# A nanobody against the helix and strand of a UPF0250 protein

A tryptophan, with its broad aromatic ring, was the landmark of this binding site. It sat on a β-strand beside a helix in our target, the UPF0250 protein ARC20_12180.

The target sequence: MEIKSDNPDHGFQFPGTFELSAMGTADKGLETELPRLLTDSGVEVLEERISWRHSSNGKYVSVRIGFRAESREQYDAAHAALRDHPEVKWTL

The starting nanobody: EVQLVESGGGLVQPGRSLTLSCAASGFTLGINTPGWYRQAPGKQRELVAAIIGRLPLYADSVKGRFTISRDNAKNSIYLQMNSLRPEDTALYYCAAYDPIEGKRYWGQGTQVTVSS

Every structure and outcome here was computed, and none was confirmed by experiment. Residues are numbered sequentially along each chain, without an antibody numbering scheme.

In the starting model, the binder's L47, L57 and A59 gathered around that tryptophan, target W52. The binder's CDR2 loop spanned the site, with I52 against target helix residues T32, P35 and R36, and L55 against target loop residues V45 and E47. Each trial was built on, and compared with, the best design so far, which we will call the parent sequence.

## CDR2 across the helix and strand

Trial 1, I52->V + L57->D + Y58->R, scored below the parent sequence. Binder L57 had lain against target P35, I50 and W52, a hydrophobic patch where aspartate would probably be costly to bury, while valine shortened the side chain facing the helix. The variant could not be placed reliably, and no single mutation could be blamed.

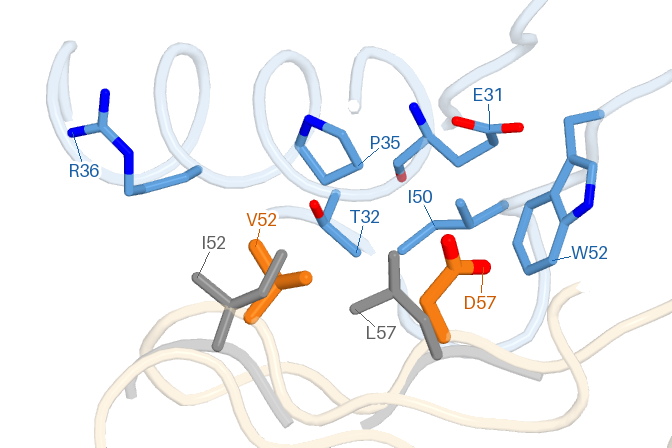
I52->V + L57->D laid onto the parent pose near target T32, P35, R36, I50 and W52, with old side chains gray, new ones orange and target residues blue. In every panel, a dashed line is a polar contact in that particular model; the discussion ignores those that don't recur across predictions.

In trial 2, I52->D + L55->I + R104->Q, computed binding went down. Two of these mutations altered binder residues that rested on the target, whereas R104 in CDR3 had only grazed target G29. That made the CDR2 pair the likelier cause, although no dependable pose emerged.

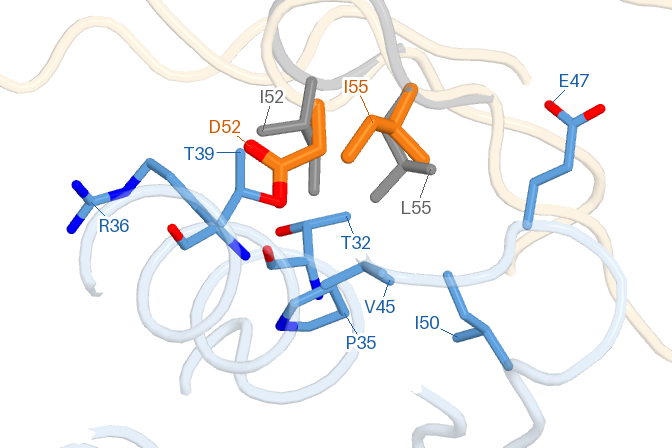
I52->D + L55->I overlaid on the parent pose, beside target T32, P35, R36, V45 and E47.

Trial 3, L55->V + G102->K + K103->D, came out behind in the prediction. Neither CDR3 position had held a steady contact, so a shorter reach from binder position 55 toward target V45 and E47 was a plausible explanation. With the binding mode unresolved, the new charges remained suspects too.

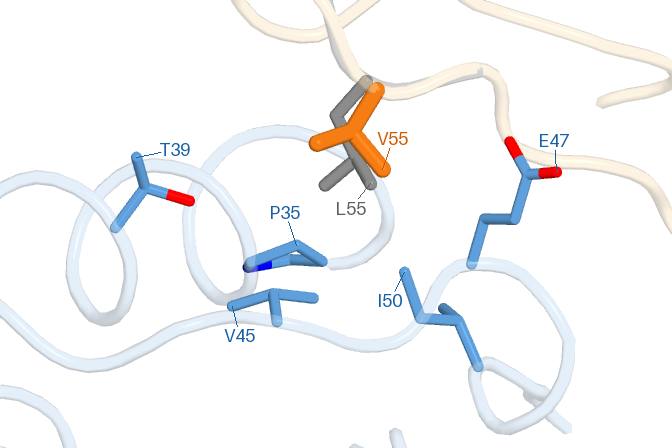
L55->V with target P35, T39, V45, E47 and I50.

With A50->G + L55->F + Y58->F, trial 4 scored about level with the parent sequence, which was retained. Binder F55 leaned on target E47 and I50 instead of V45 and E47, while G50 and F58 touched the target only lightly. Elsewhere, binder R45 gained a salt bridge to target D27, but binder K63 lost its hydrogen bond to the backbone of target I50. Such gains and losses may have cancelled.

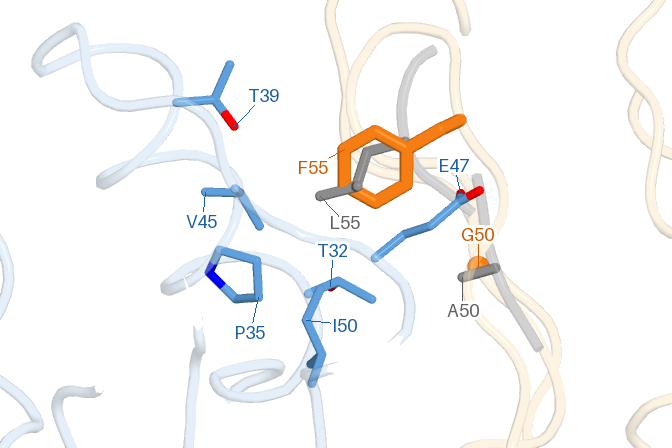
A50->G + L55->F near target T32, P35, V45, E47 and I50.

Trial 5, L55->F + L57->V + Y58->L, was expected to reduce affinity. Phenylalanine at binder position 55 had just been tolerated in different company, which suggested looking at the other mutations. Valine may have been too short to replace binder L57 against target P35, I50 and W52, but there was no trustworthy pose to check.

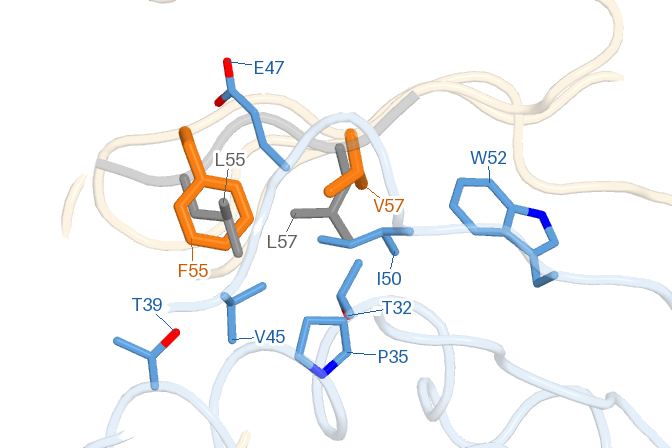
L55->F + L57->V among target P35, V45, E47, I50 and W52.

Trial 6 made I52->D alone, and computed binding fell. Isoleucine had offered a hydrocarbon surface to target T32, P35 and R36; with aspartate, the nanobody found no convincing placement. The nearby arginine might seem to invite an acid, but nonpolar packing apparently mattered more.

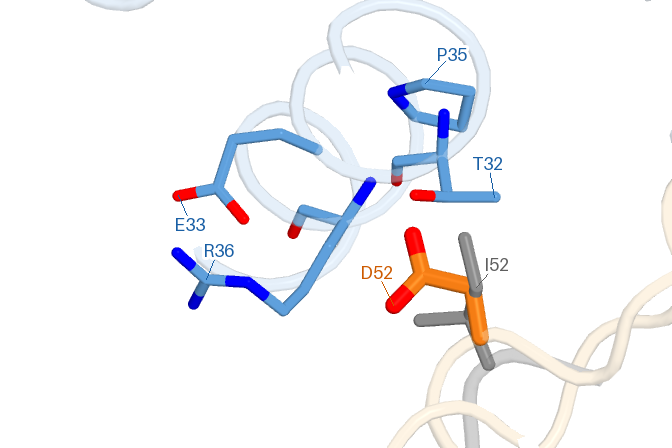
I52->D superimposed on the parent pose, facing target T32, E33, P35 and R36.

In trial 7, L55->I by itself was expected to hurt. Leucine had fitted against target V45 and E47, whereas its isomer left the pose uncertain. Isoleucine branches closer to the backbone, so shape seemed to count here as well as hydrophobicity.

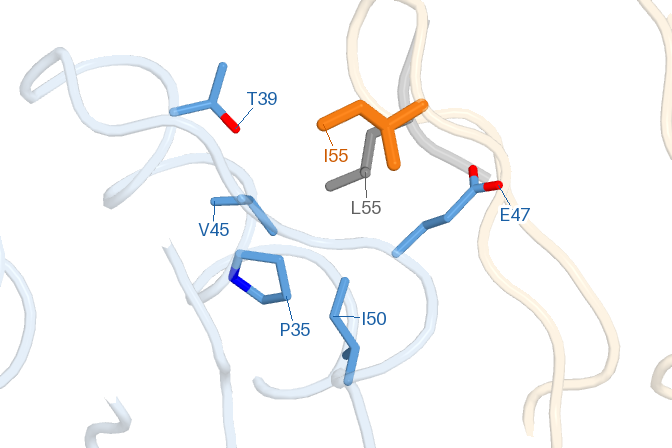
L55->I beside target P35, T39, V45, E47 and I50.

Trial 8, P56->L + L57->R + Y58->A, scored below the parent sequence. Binder P56 had rested on target E47, and binder Y58 had brushed target I50 and W52. Putting a charge on the hydrophobic patch under binder L57 was a likely problem, though the mutations were not separated and the new contacts could not be assigned.

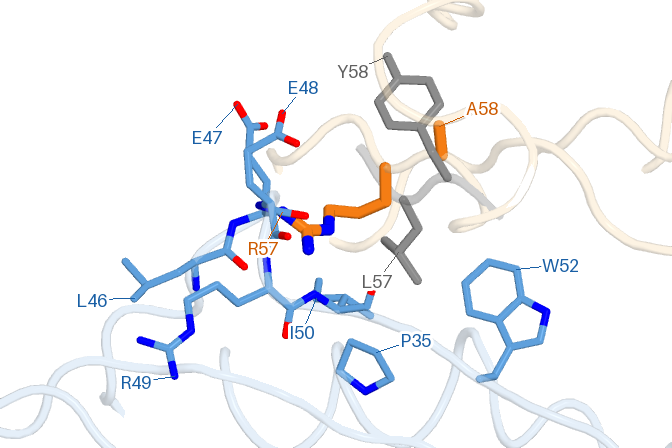
L57->R + Y58->A laid onto the parent pose, with target P35, E47, E48, I50 and W52.

## CDR1 and CDR2 at the helix

Trial 9, T33->Q, came out ahead in the prediction and became the parent sequence. This CDR1 threonine had sat against target T32, while glutamine only skimmed target T32 and R36. A flexible polar side chain may suit that edge of the site, but the contacts did not explain the gain.

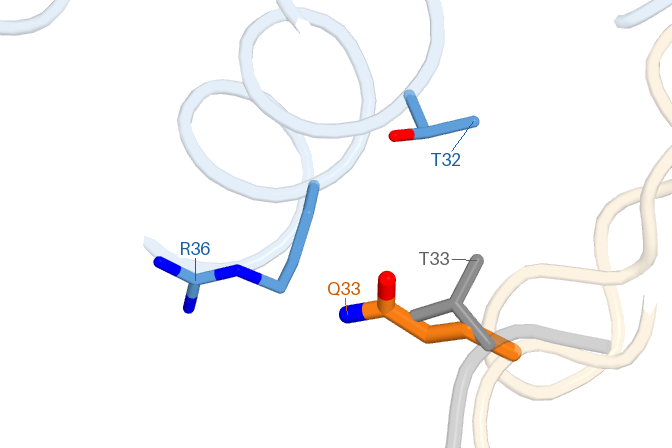
T33->Q opposite target T32 and R36.

In trial 10, I52->D + E101->T + R104->S, computed binding went down sharply. Binder I52 had been lying against target T32 and R36, while the two CDR3 residues made little or no contact. No reliable pose remained. Aspartate had already been unfavorable alone, though the CDR3 mutations may have added to the loss.

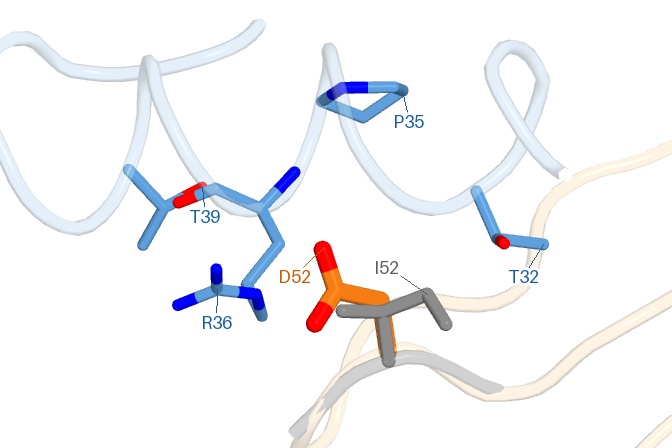
I52->D overlaid on the parent pose by target T32, P35, R36 and T39.

## CDR2 between the target's loop and helix

Trial 11, P56->L, was expected to enhance affinity and was carried forward. Where proline had simply rested against target E47, binder L56 made a backbone hydrogen bond to it. Proline lacks an amide hydrogen and restricts the main chain, so its removal probably allowed that bond. Next door, binder L55 exchanged a contact with target I50 for one with P35.

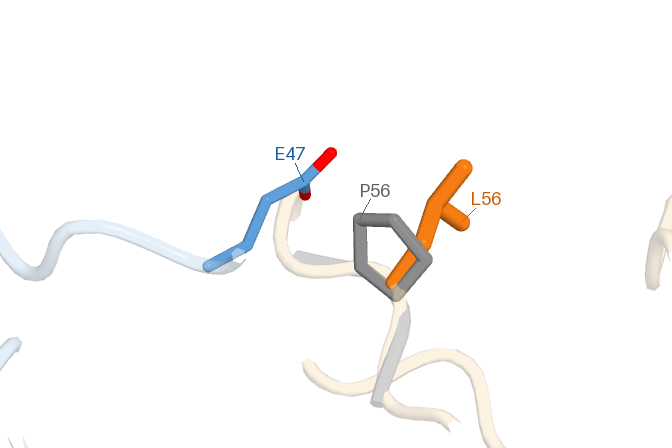
P56->L next to target E47.

Trial 12, Q33->Y + I52->L + L57->G, fell behind in the prediction. Binder Y33 only grazed target R36, as glutamine had, and binder L52 traded target R36 for P35. Glycine removed the side chain that had covered target T32 and I50. The nanobody shifted, gaining a backbone hydrogen bond to target W52 but losing hydrogen bonds to target E47 and I50. Lost packing may have driven that rearrangement.

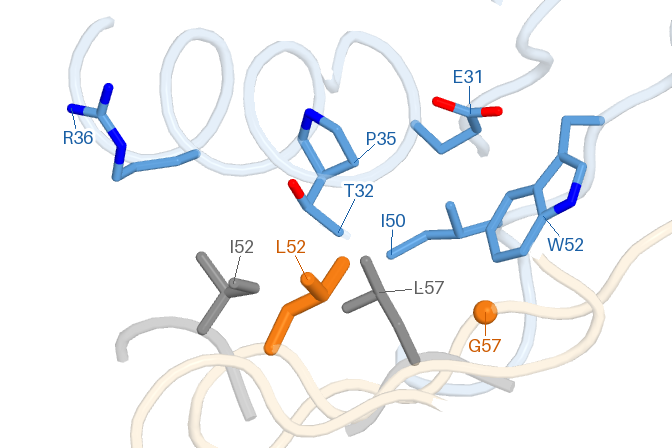
I52->L + L57->G with target T32, P35, R36, I50 and W52.

I52->P, in trial 13, scored below the parent sequence. Proline kept the contact with target T32 but lost the one with R36, presumably because its compact ring reached less far along the helix.

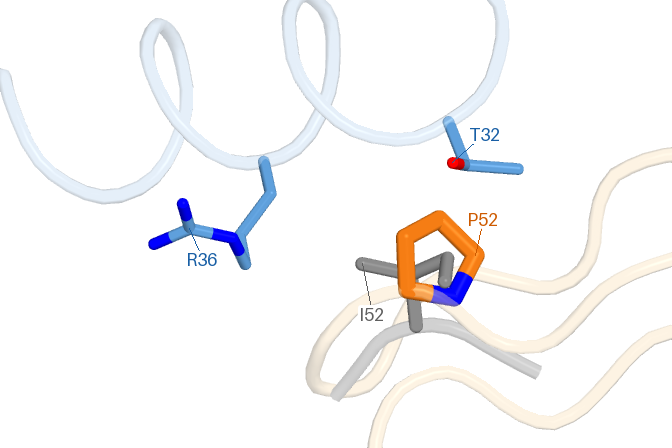
I52->P facing target T32 and R36.

Trial 14, L55->D, was expected to reduce affinity greatly. Binder L55 had nestled among target P35, V45 and E47, and the variant had no credible pose. Aspartate probably both sacrificed nonpolar packing and brought a negative charge close to the target's glutamate.

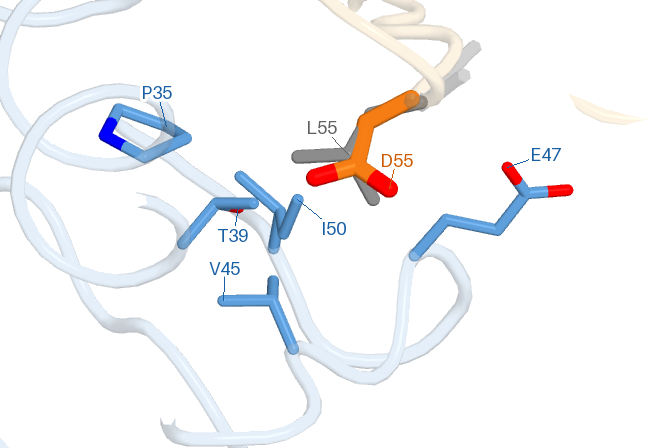
L55->D superimposed on the parent pose among target P35, T39, V45, E47 and I50.

## The strand and its neighboring helix

With L56->Y + Y58->L + A59->L in trial 15, computed binding went up, and all three mutations entered the parent sequence. Binder Y56 preserved the backbone hydrogen bond to target E47, L58 made only glancing contacts, and L59 offered target W52 a larger hydrophobic surface than alanine had.

The binder's framework also engaged further: Q44 met target H54, L47 formed a backbone hydrogen bond to target W52, and K63 gained a hydrogen bond to the backbone of target E48. The nanobody seemed better seated along the strand, but the credit belonged to the combination.

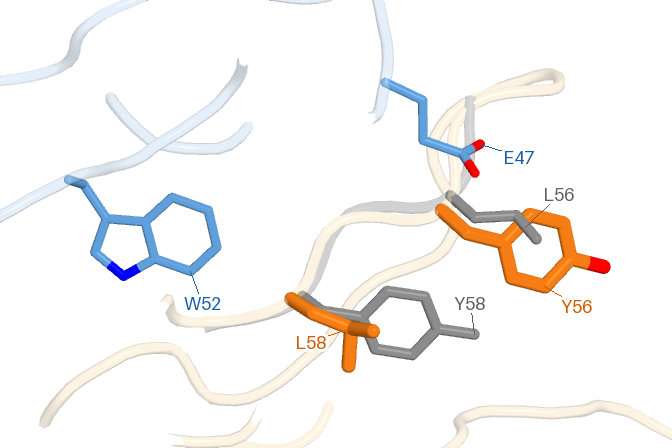
L56->Y + Y58->L alongside target E47 and W52.

Trial 16, I52->L, was expected to hurt and was not kept. Leucine retained the contacts with target T32 and R36 and even added P35, yet binder K63 lost its hydrogen bond to the backbone of target E48. Different branching at the helix may have disturbed the fit elsewhere.

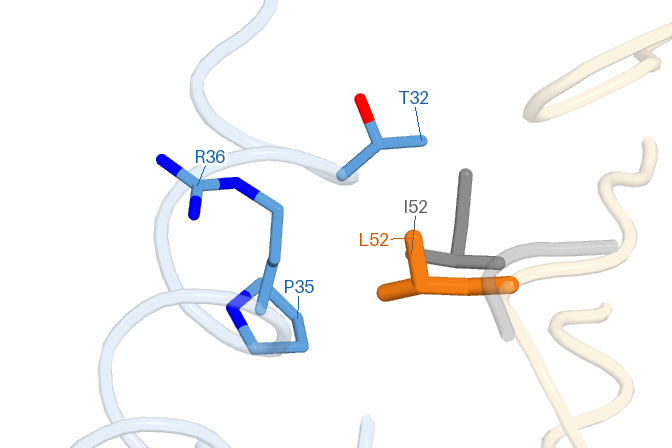
I52->L against target T32, P35 and R36.

## The whole interface

The best design came from trial 15 and differed from the start by T33->Q + P56->Y + Y58->L + A59->L. It scored far above the starting nanobody, and its interface was predicted with moderate confidence.

Its sequence: EVQLVESGGGLVQPGRSLTLSCAASGFTLGINQPGWYRQAPGKQRELVAAIIGRLYLLLDSVKGRFTISRDNAKNSIYLQMNSLRPEDTALYYCAAYDPIEGKRYWGQGTQVTVSS

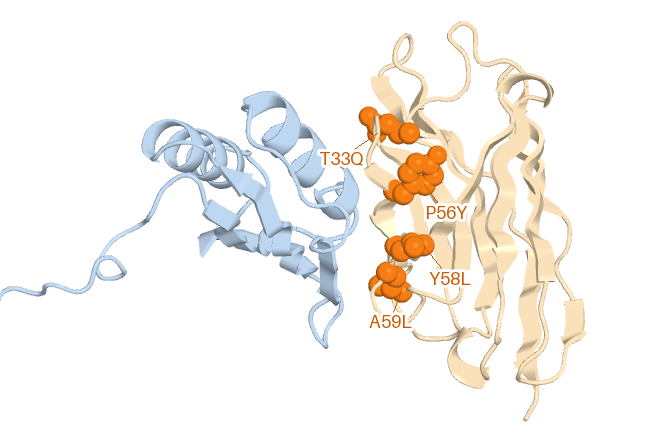
The whole final complex, with the target pale blue, the binder pale orange and side chains that differ from the start as orange spheres.

So what did this target want from a binder? The predictions favored a hydrophobic CDR2 of a particular shape. At binder position 52, against target T32 and R36, isoleucine outscored leucine, proline and aspartate. At binder position 55, among target P35, V45 and E47, they favored leucine over isoleucine or aspartate, with phenylalanine tolerated in one combination. Leucine also seemed preferred at binder position 57, over target T32, I50 and W52, although it was never mutated alone.

Around that core, the predictions favored glutamine at binder position 33 and a residue at 56 able to make a backbone hydrogen bond to target E47. Binder Y56, L58 and L59 were favored as a set, with L59 on the tryptophan and framework residues Q44, L47 and K63 extending the contact along the strand. They argued against proline at binder positions 52 and 56, probably against small or charged residues at 57, and most clearly against aspartate at 52 or 55.